The starting design is a 69-residue minibinder that lays two helices and their connecting loop against a mostly helical surface of its target, a DUF2267 domain-containing protein from Alphaproteobacteria.

Target sequence: MSELGVTALDHTVQETNIWLKAVEQRLGLASRQQAYNALRAVLHVLRDRMPMAVAVNFGVQLPMLIRGIYYEGWHHAATPTKDRHLEYFVDDIFRQLPPHFPVDPLRAARGIFEILWEKLDPGEFDKLMAHLPVPLRNLREPAT

Starting design: MTREEIVELFAKAGRKFLELGGEEDLAGELMEELMRFVFASMPREEAEKLIRMTKERYKEVVREFRARQ

The predicted pose of the binder on its target:
């Protein structure tokens, strides 16, 4: 416990910082707090849009503390939500962000999907995307 | 690991979040979230006591860190 616990804690502190810094930079945010708020909101809304087994398995792919954040407050009985429209996905993110958040929810989602694709195994990310409602599957792809 | 050792370990994890460019409140929140995750199987009252002790130690660790700046 002590040797493994110390190493695991150091790794998750470092990995969490890397993820939050990536979000901050990708979205042009002013603080690590804003990056945390965006990441938490998008992960929670994404979690709630997947079948239970898929959502659980996706959480396994995340670094330890990011996984804890992802699972926090999960209302399992209501998952997945029946909302399939992009506008409800965006609205749910908006409701979970602080007032006057400097980045719109759709842009936040697109940026965070890019980070997920970059940091997770591409095959695992593709499996995740295949389980999302069709309107959400192209959020990572940039508009040409 | 003793209670005191756990408290020191996690307070230092909170300091590390701060050192890596975080804000004091967020670093403390991430420390607490990490403890809740790690000690999820512990009786709730015992886990909350450890967290409260660690929050107090974290404040001391942050003051020491800032004094070196």
């Amino acid at each position: 416990m002590s040797e493994l616990g110390v190493t695991a804690l150091d790794h998750t502190v470092q990995e969490t910082n890397i993820w939050l810094k990536a979000v901050e930079q990708r979205l042009g945010l002013a603080s690590r707090q804003q990056a945390y708020n965006a990441l938490r909101a998008v992960l929670h809304v994404l979690r709630d849009r997947m079948p239970m087994a898929v959502a659980v398995n996706f959480g396994v792919q995340l670094p330890m503390l990011i996984r804890g954040i992802y699972y926090e407050g999960w209302h399992h009985a209501a998952t997945p939500t029946k909302d399939r429209h992009l506008e409800y996905f965006v609205d749910d993110i908006f409701r979970q962000l602080p007032p006057h958040f400097p980045v719109d929810p759709l842009r936040a989602a697109r940026g965070i999907f890019e980070i997920l694709w970059e940091k997770l195994d591409p095959g695992e990310f593709d499996k995740l995307m295949a389980h999302l409602p069709v309107p959400l599957r192209n959020l990572r792809e940039p508009a040409t | 690991m003793t209670r005191e050792e756990i408290v020191e370990l996690f307070a230092k994890a909170g300091r590390k979040f701060l050192e890596l460019g975080g804000e004091e409140d967020l670093a403390g929140e991430l420390m607490e979230e990490l403890m809740r995750f790690v000690f999820a199987s512990m009786p709730r009252e015992e886990a909350e006591k450890l967290i409260r002790m660690t929050k107090e130690r974290y404040k001391e660790v942050v003051r020491e860190f800032r004094a070196r700046q």

Every structure and outcome here is computed rather than measured.

On the binder's first helix, Leu9, Phe10, Phe17 and Leu20 cover a strip that includes target Leu9, Val13 and Asn17, while Lys16 forms a salt bridge with target Asp10. In the loop, Glu23 meets target Arg32 and Gln33. On the second helix, Leu26, Glu29 and Leu30 gather around target Tyr36, and Leu34 and Phe37 reach the patch around target Met64 and Leu65. Each trial makes one swap in the template, the best design so far.

## Trial 1: position 17

Methionine in place of Phe17 greatly diminishes predicted binding. The ring rests on target Val13, Thr16 and Leu65, whereas the variant cannot be placed reliably. This template may depend on that broad aromatic contact, and it stays unchanged.

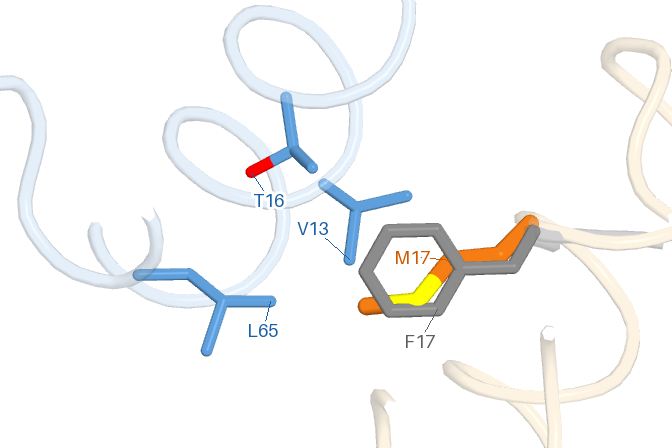
Methionine (orange) in place of Phe17 (gray), overlaid on the template's pose, with target Val13, Thr16 and Leu65 (blue). Each close-up shows one of several predicted models, with close polar atoms joined by dashes; only those that persist from model to model count as bonds in the text.

## Trial 2: position 23

With lysine in place of Glu23, the modelled complex seems far more loosely bound. Glutamate lies against target Arg32 and hydrogen-bonds to the backbone there and at Gln33. Lysine cannot accept such bonds and brings positive charge near an arginine, which may explain why no dependable arrangement emerges. Glu23 stays.

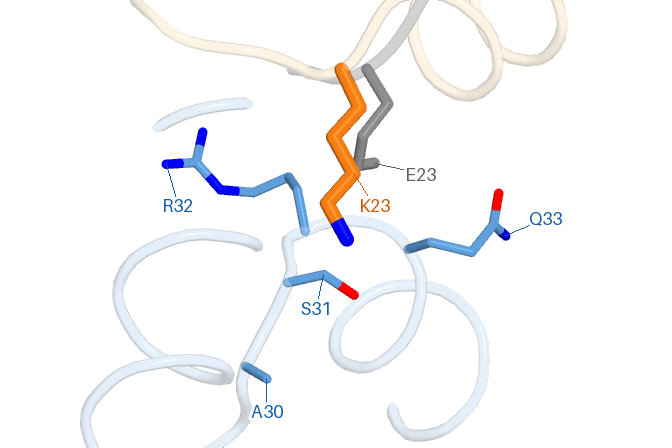
Lysine in place of Glu23, overlaid on the template's pose beside target Ser31, Arg32 and Gln33.

## Trial 3: position 9

Valine in place of binder Leu9 is classed as roughly neutral for predicted affinity. Leucine leans on target Val6 and Leu9, while valine only grazes these and target Leu4. The lost packing apparently contributes little, and the template is unchanged.

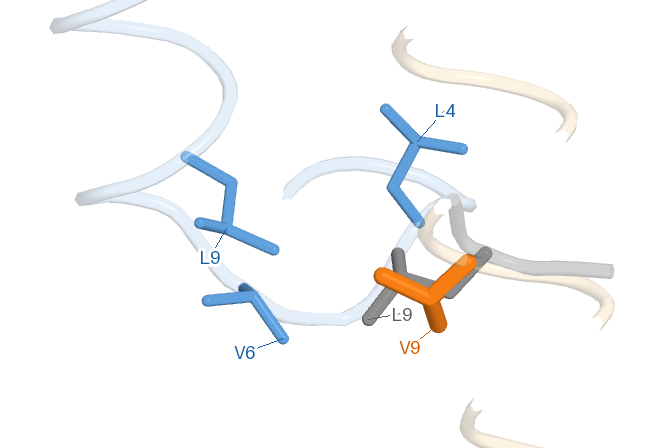
Valine in place of binder Leu9, near target Leu4, Val6 and Leu9.

## Trial 4: position 23

For this binder, tyrosine in place of Glu23 is predicted to hinder binding severely. The variant's placement is uncertain. A bulky, neutral ring probably cannot reproduce the carboxylate's bonds to the backbone of target Arg32 and Gln33. Glutamate remains.

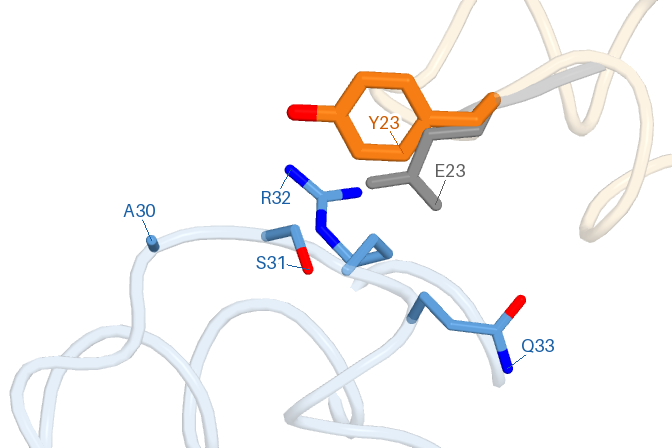
Tyrosine in place of Glu23, overlaid on the template's pose beside target Arg32 and Gln33.

## Trial 5: position 9

Alanine in place of binder Leu9 enhances predicted binding. Alanine gives up target Val6 and only brushes target Leu9, but binder Leu34 gains contact with target Met64, and binder Phe37 with target Arg67. A side chain smaller than either leucine or valine may let the second helix settle more closely. This variant becomes the template.

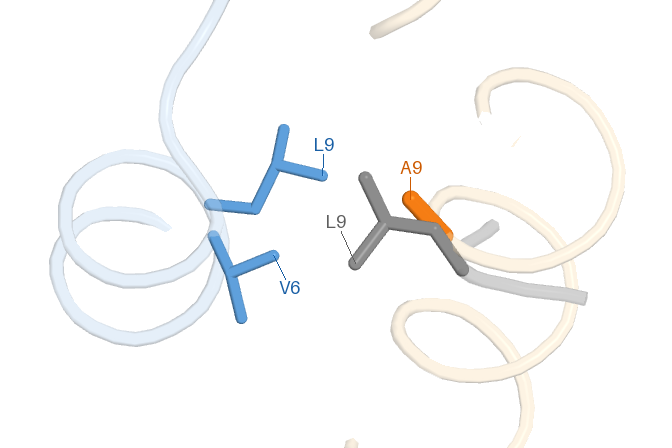
Alanine in place of binder Leu9, near target Val6 and Leu9.

## Trial 6: position 17

With methionine in place of Phe17, now alongside Ala9, the modelled complex seems about as tightly bound. Methionine keeps target Val13 and Leu65 but loses Thr16, and binder Glu23 loses its bonds to the target backbone. The contrast with trial 1 suggests that Ala9 makes the interface more tolerant. The swap is not carried forward.

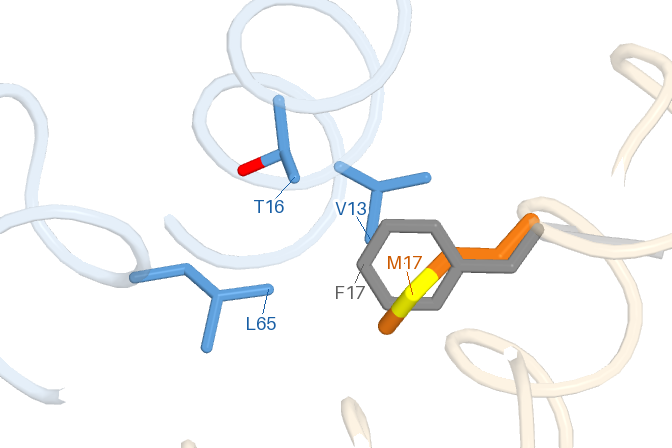
Methionine in place of Phe17, with target Val13, Thr16 and Leu65.

## Trial 7: position 34

Isoleucine in place of Leu34 is classed as sharply reducing predicted affinity. Leucine nestles among target Leu9, Thr12, Met64 and Leu65, while its isomer yields no trustworthy complex. Branching next to the backbone probably fits this site poorly, despite similar hydrophobicity. Leu34 stays.

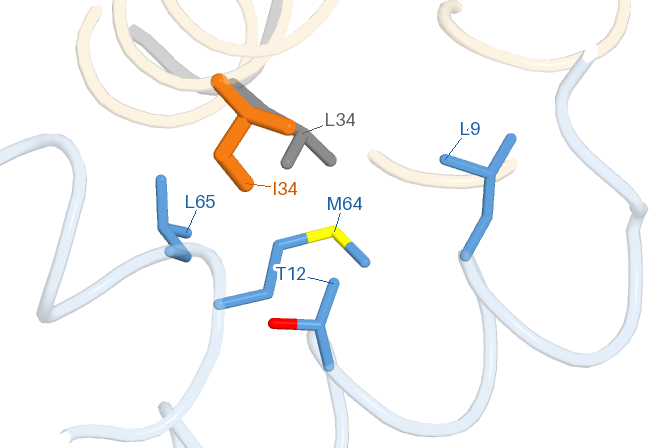
Isoleucine in place of Leu34, overlaid on the template's pose among target Leu9, Thr12, Met64 and Leu65.

## Trial 8: position 20

For this binder, valine in place of its Leu20 is expected to hinder binding greatly. Leucine lies against target Asn17, and the variant's contacts cannot be assigned with confidence. Valine's shorter reach and lower helix propensity may both contribute. The template keeps leucine.

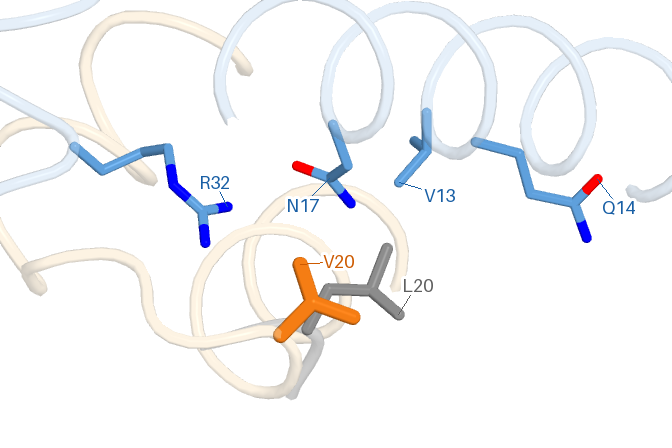
Valine in place of binder Leu20, near target Val13, Gln14, Asn17 and Arg32.

## Trial 9: position 34

Phenylalanine in place of Leu34 diminishes predicted binding. Like leucine, it touches target Leu9, Thr12, Met64 and Leu65, but binder Phe37 loses contact with target Met64. The larger ring may displace its neighbor, again suggesting that shape matters here. The swap is dropped.

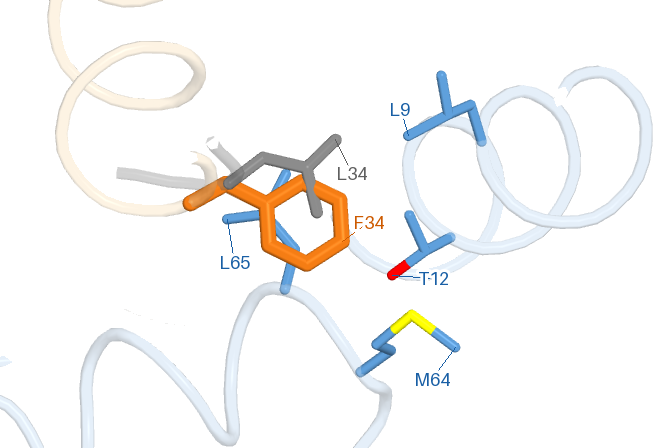
Phenylalanine in place of Leu34, among target Leu9, Thr12, Met64 and Leu65.

## Trial 10: position 10

With methionine in place of Phe10, the modelled complex seems more loosely bound. Both residues touch target Leu9, but contacts shift elsewhere. Binder Phe17 trades target Thr16 and Leu65 for target Leu20, and binder Glu29 loses its hydrogen bond to target Tyr36. New packing of binder Glu33 against target Ile69, and a salt bridge from binder Arg36 to target Glu72, apparently fail to compensate. Phe10 stays.

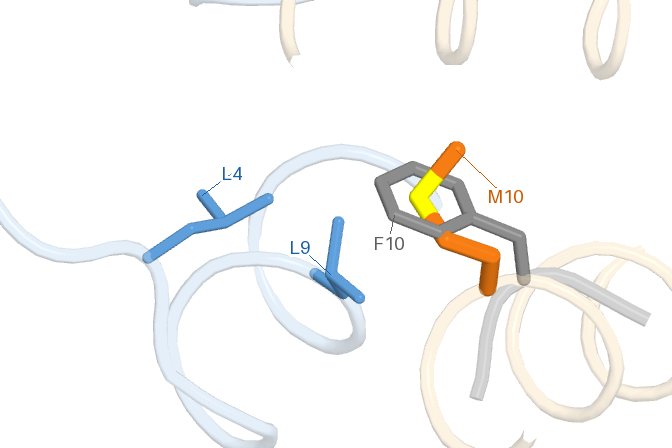
Methionine in place of Phe10, near target Leu4 and Leu9.

## Trial 11: position 22

Isoleucine in place of Gly22 is classed as strongly enhancing predicted affinity. Glycine hardly reaches target Arg32, whereas isoleucine rests against it, and binder Leu30 gains contact with target Thr16. Arginine has a hydrocarbon stem below its charged tip, so added nonpolar surface plausibly helps seat the loop. This variant becomes the template.

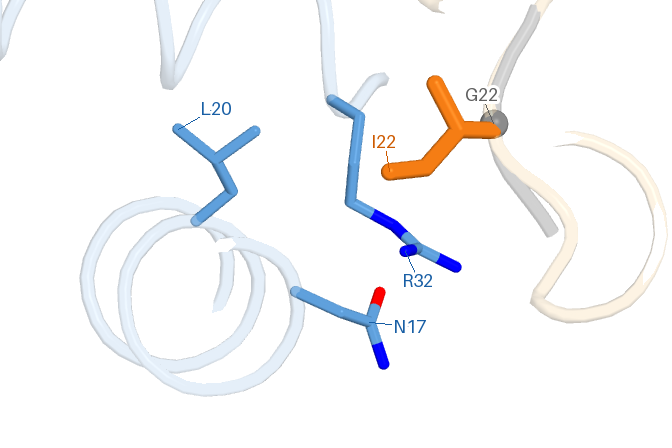
Isoleucine in place of Gly22, near target Asn17, Leu20 and Arg32.

## Trial 12: position 37

For this binder, arginine in place of Phe37 is predicted to hinder binding severely. The ring covers target Met64, Arg67 and Gly68, while the variant finds no clear seat. Losing a flat nonpolar face is a likely cause, perhaps compounded by repulsion from target Arg67. Phe37 remains.

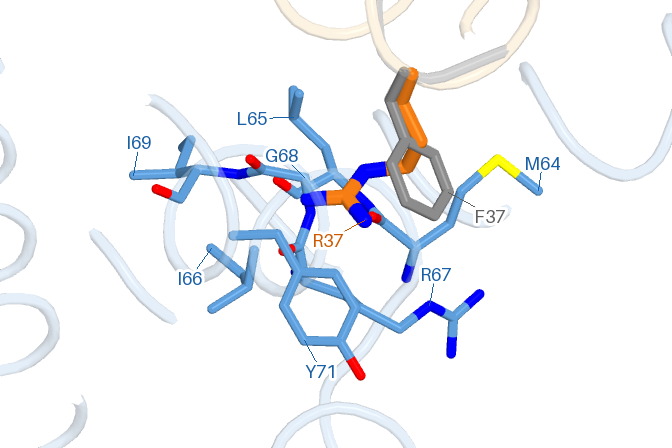
Arginine in place of Phe37, overlaid on the template's pose beside target Met64, Arg67 and Gly68.

## Trial 13: position 16

Tryptophan in place of Lys16 greatly diminishes predicted binding. Lysine pairs with target Asp10, and the variant's orientation is unresolved. The uncharged indole cannot form that salt bridge, and its bulk may also interfere. The template keeps lysine.

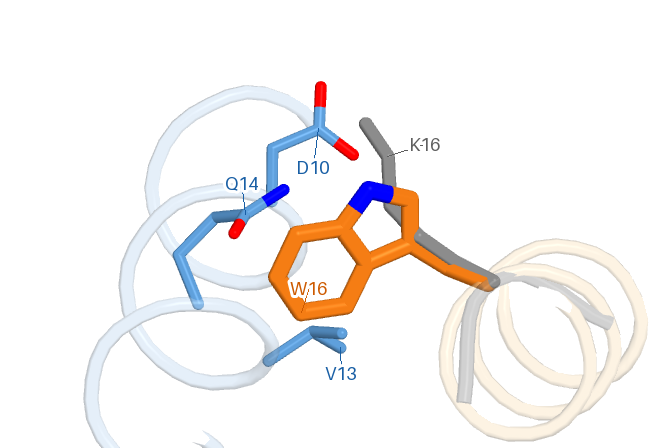
Tryptophan in place of Lys16, overlaid on the template's pose beside target Asp10, Val13 and Gln14.

## Trial 14: position 37

With methionine in place of Phe37, the modelled complex seems far more loosely bound. No reliable contacts replace the ring's hold on target Met64, Arg67 and Gly68. Since methionine is uncharged and nonpolar, the shortcoming it shares with arginine is probably shape: a target glycine leaves a shallow surface suited to a ring. Phe37 stays.

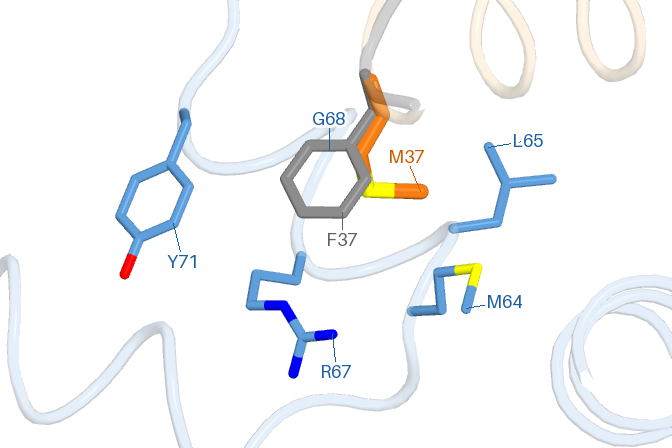
Methionine in place of Phe37, overlaid on the template's pose beside target Met64, Arg67 and Gly68.

## Trial 15: position 23

Threonine in place of Glu23 is classed as sharply reducing predicted affinity. The complex is poorly defined. Threonine can hydrogen-bond, but may be too short to reach the backbone of target Arg32 and Gln33, and like lysine and tyrosine it lacks negative charge. Glutamate is retained.

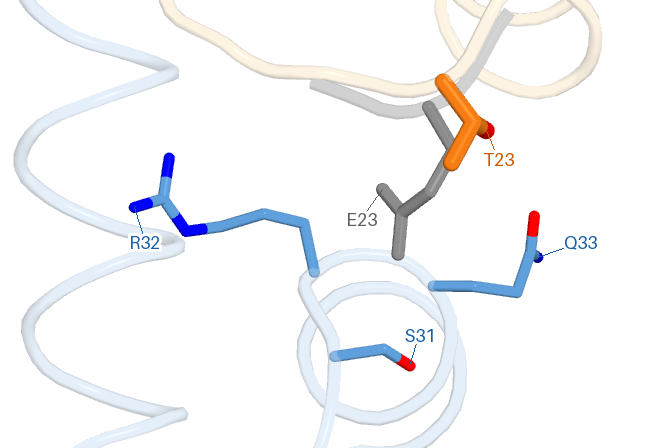
Threonine in place of Glu23, near target Ser31, Arg32 and Gln33.

## Trial 16: position 17

For this binder, now carrying Ala9 and Ile22, methionine in place of Phe17 is predicted to help binding. Methionine keeps target Val13 but gives up Thr16 and Leu65, and binder Leu30 also loses target Thr16. In the binder's loop, Ile22 moves from target Arg32 to Asn17, and the Gly21 backbone gains a hydrogen bond to target Arg32. The flexible side chain may allow a loop adjustment that the earlier templates could not exploit. The swap is kept.

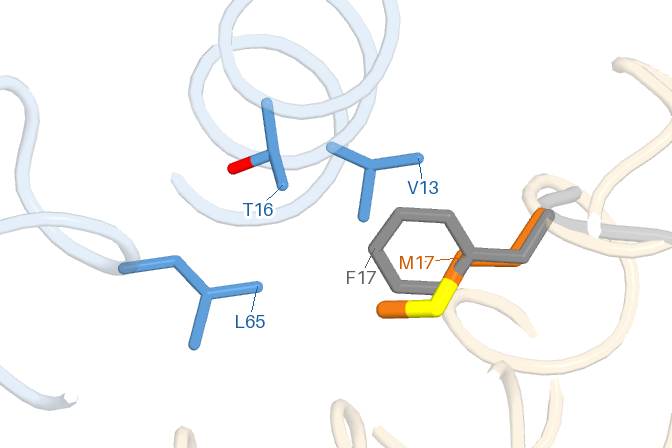
Methionine in place of Phe17, beside target Val13, Thr16 and Leu65.

## What this target wants

The best design carries Ala9, Met17 and Ile22. Its predicted binding is far better than that of the start, and its interface is modelled with confidence.

Final design: MTREEIVEAFAKAGRKMLELGIEEDLAGELMEELMRFVFASMPREEAEKLIRMTKERYKEVVREFRARQ

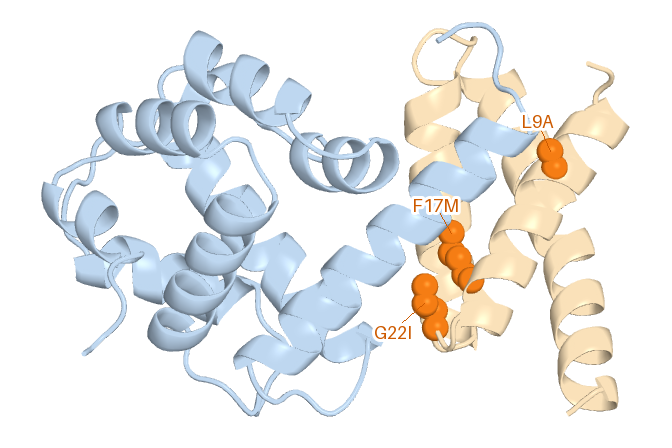
The final complex, with the target pale blue, the binder pale orange and the side chains that differ from the start as orange spheres.

On the binder's first helix, the predictions favor a small residue at 9, phenylalanine at 10 against target Leu9, lysine at 16 opposite target Asp10, and leucine at 20 against target Asn17. In the loop, they favor isoleucine over glycine at 22, and glutamate at 23 to engage the backbone of target Arg32 and Gln33. On the second helix, they favor leucine at 34 and an aromatic ring at 37 around target Met64. Binder Leu26, Glu29, Leu30 and Glu33 surround target Tyr36, but remain untested.

The predictions argue against removing the charges at 16 and 23, placing beta-branched residues at 20 or 34, enlarging 34, or exchanging the rings at 10 and 37 for flexible chains. Position 17 depends on context: methionine is predicted to be very harmful in the starting design, neutral with Ala9, and helpful once Ile22 is also present.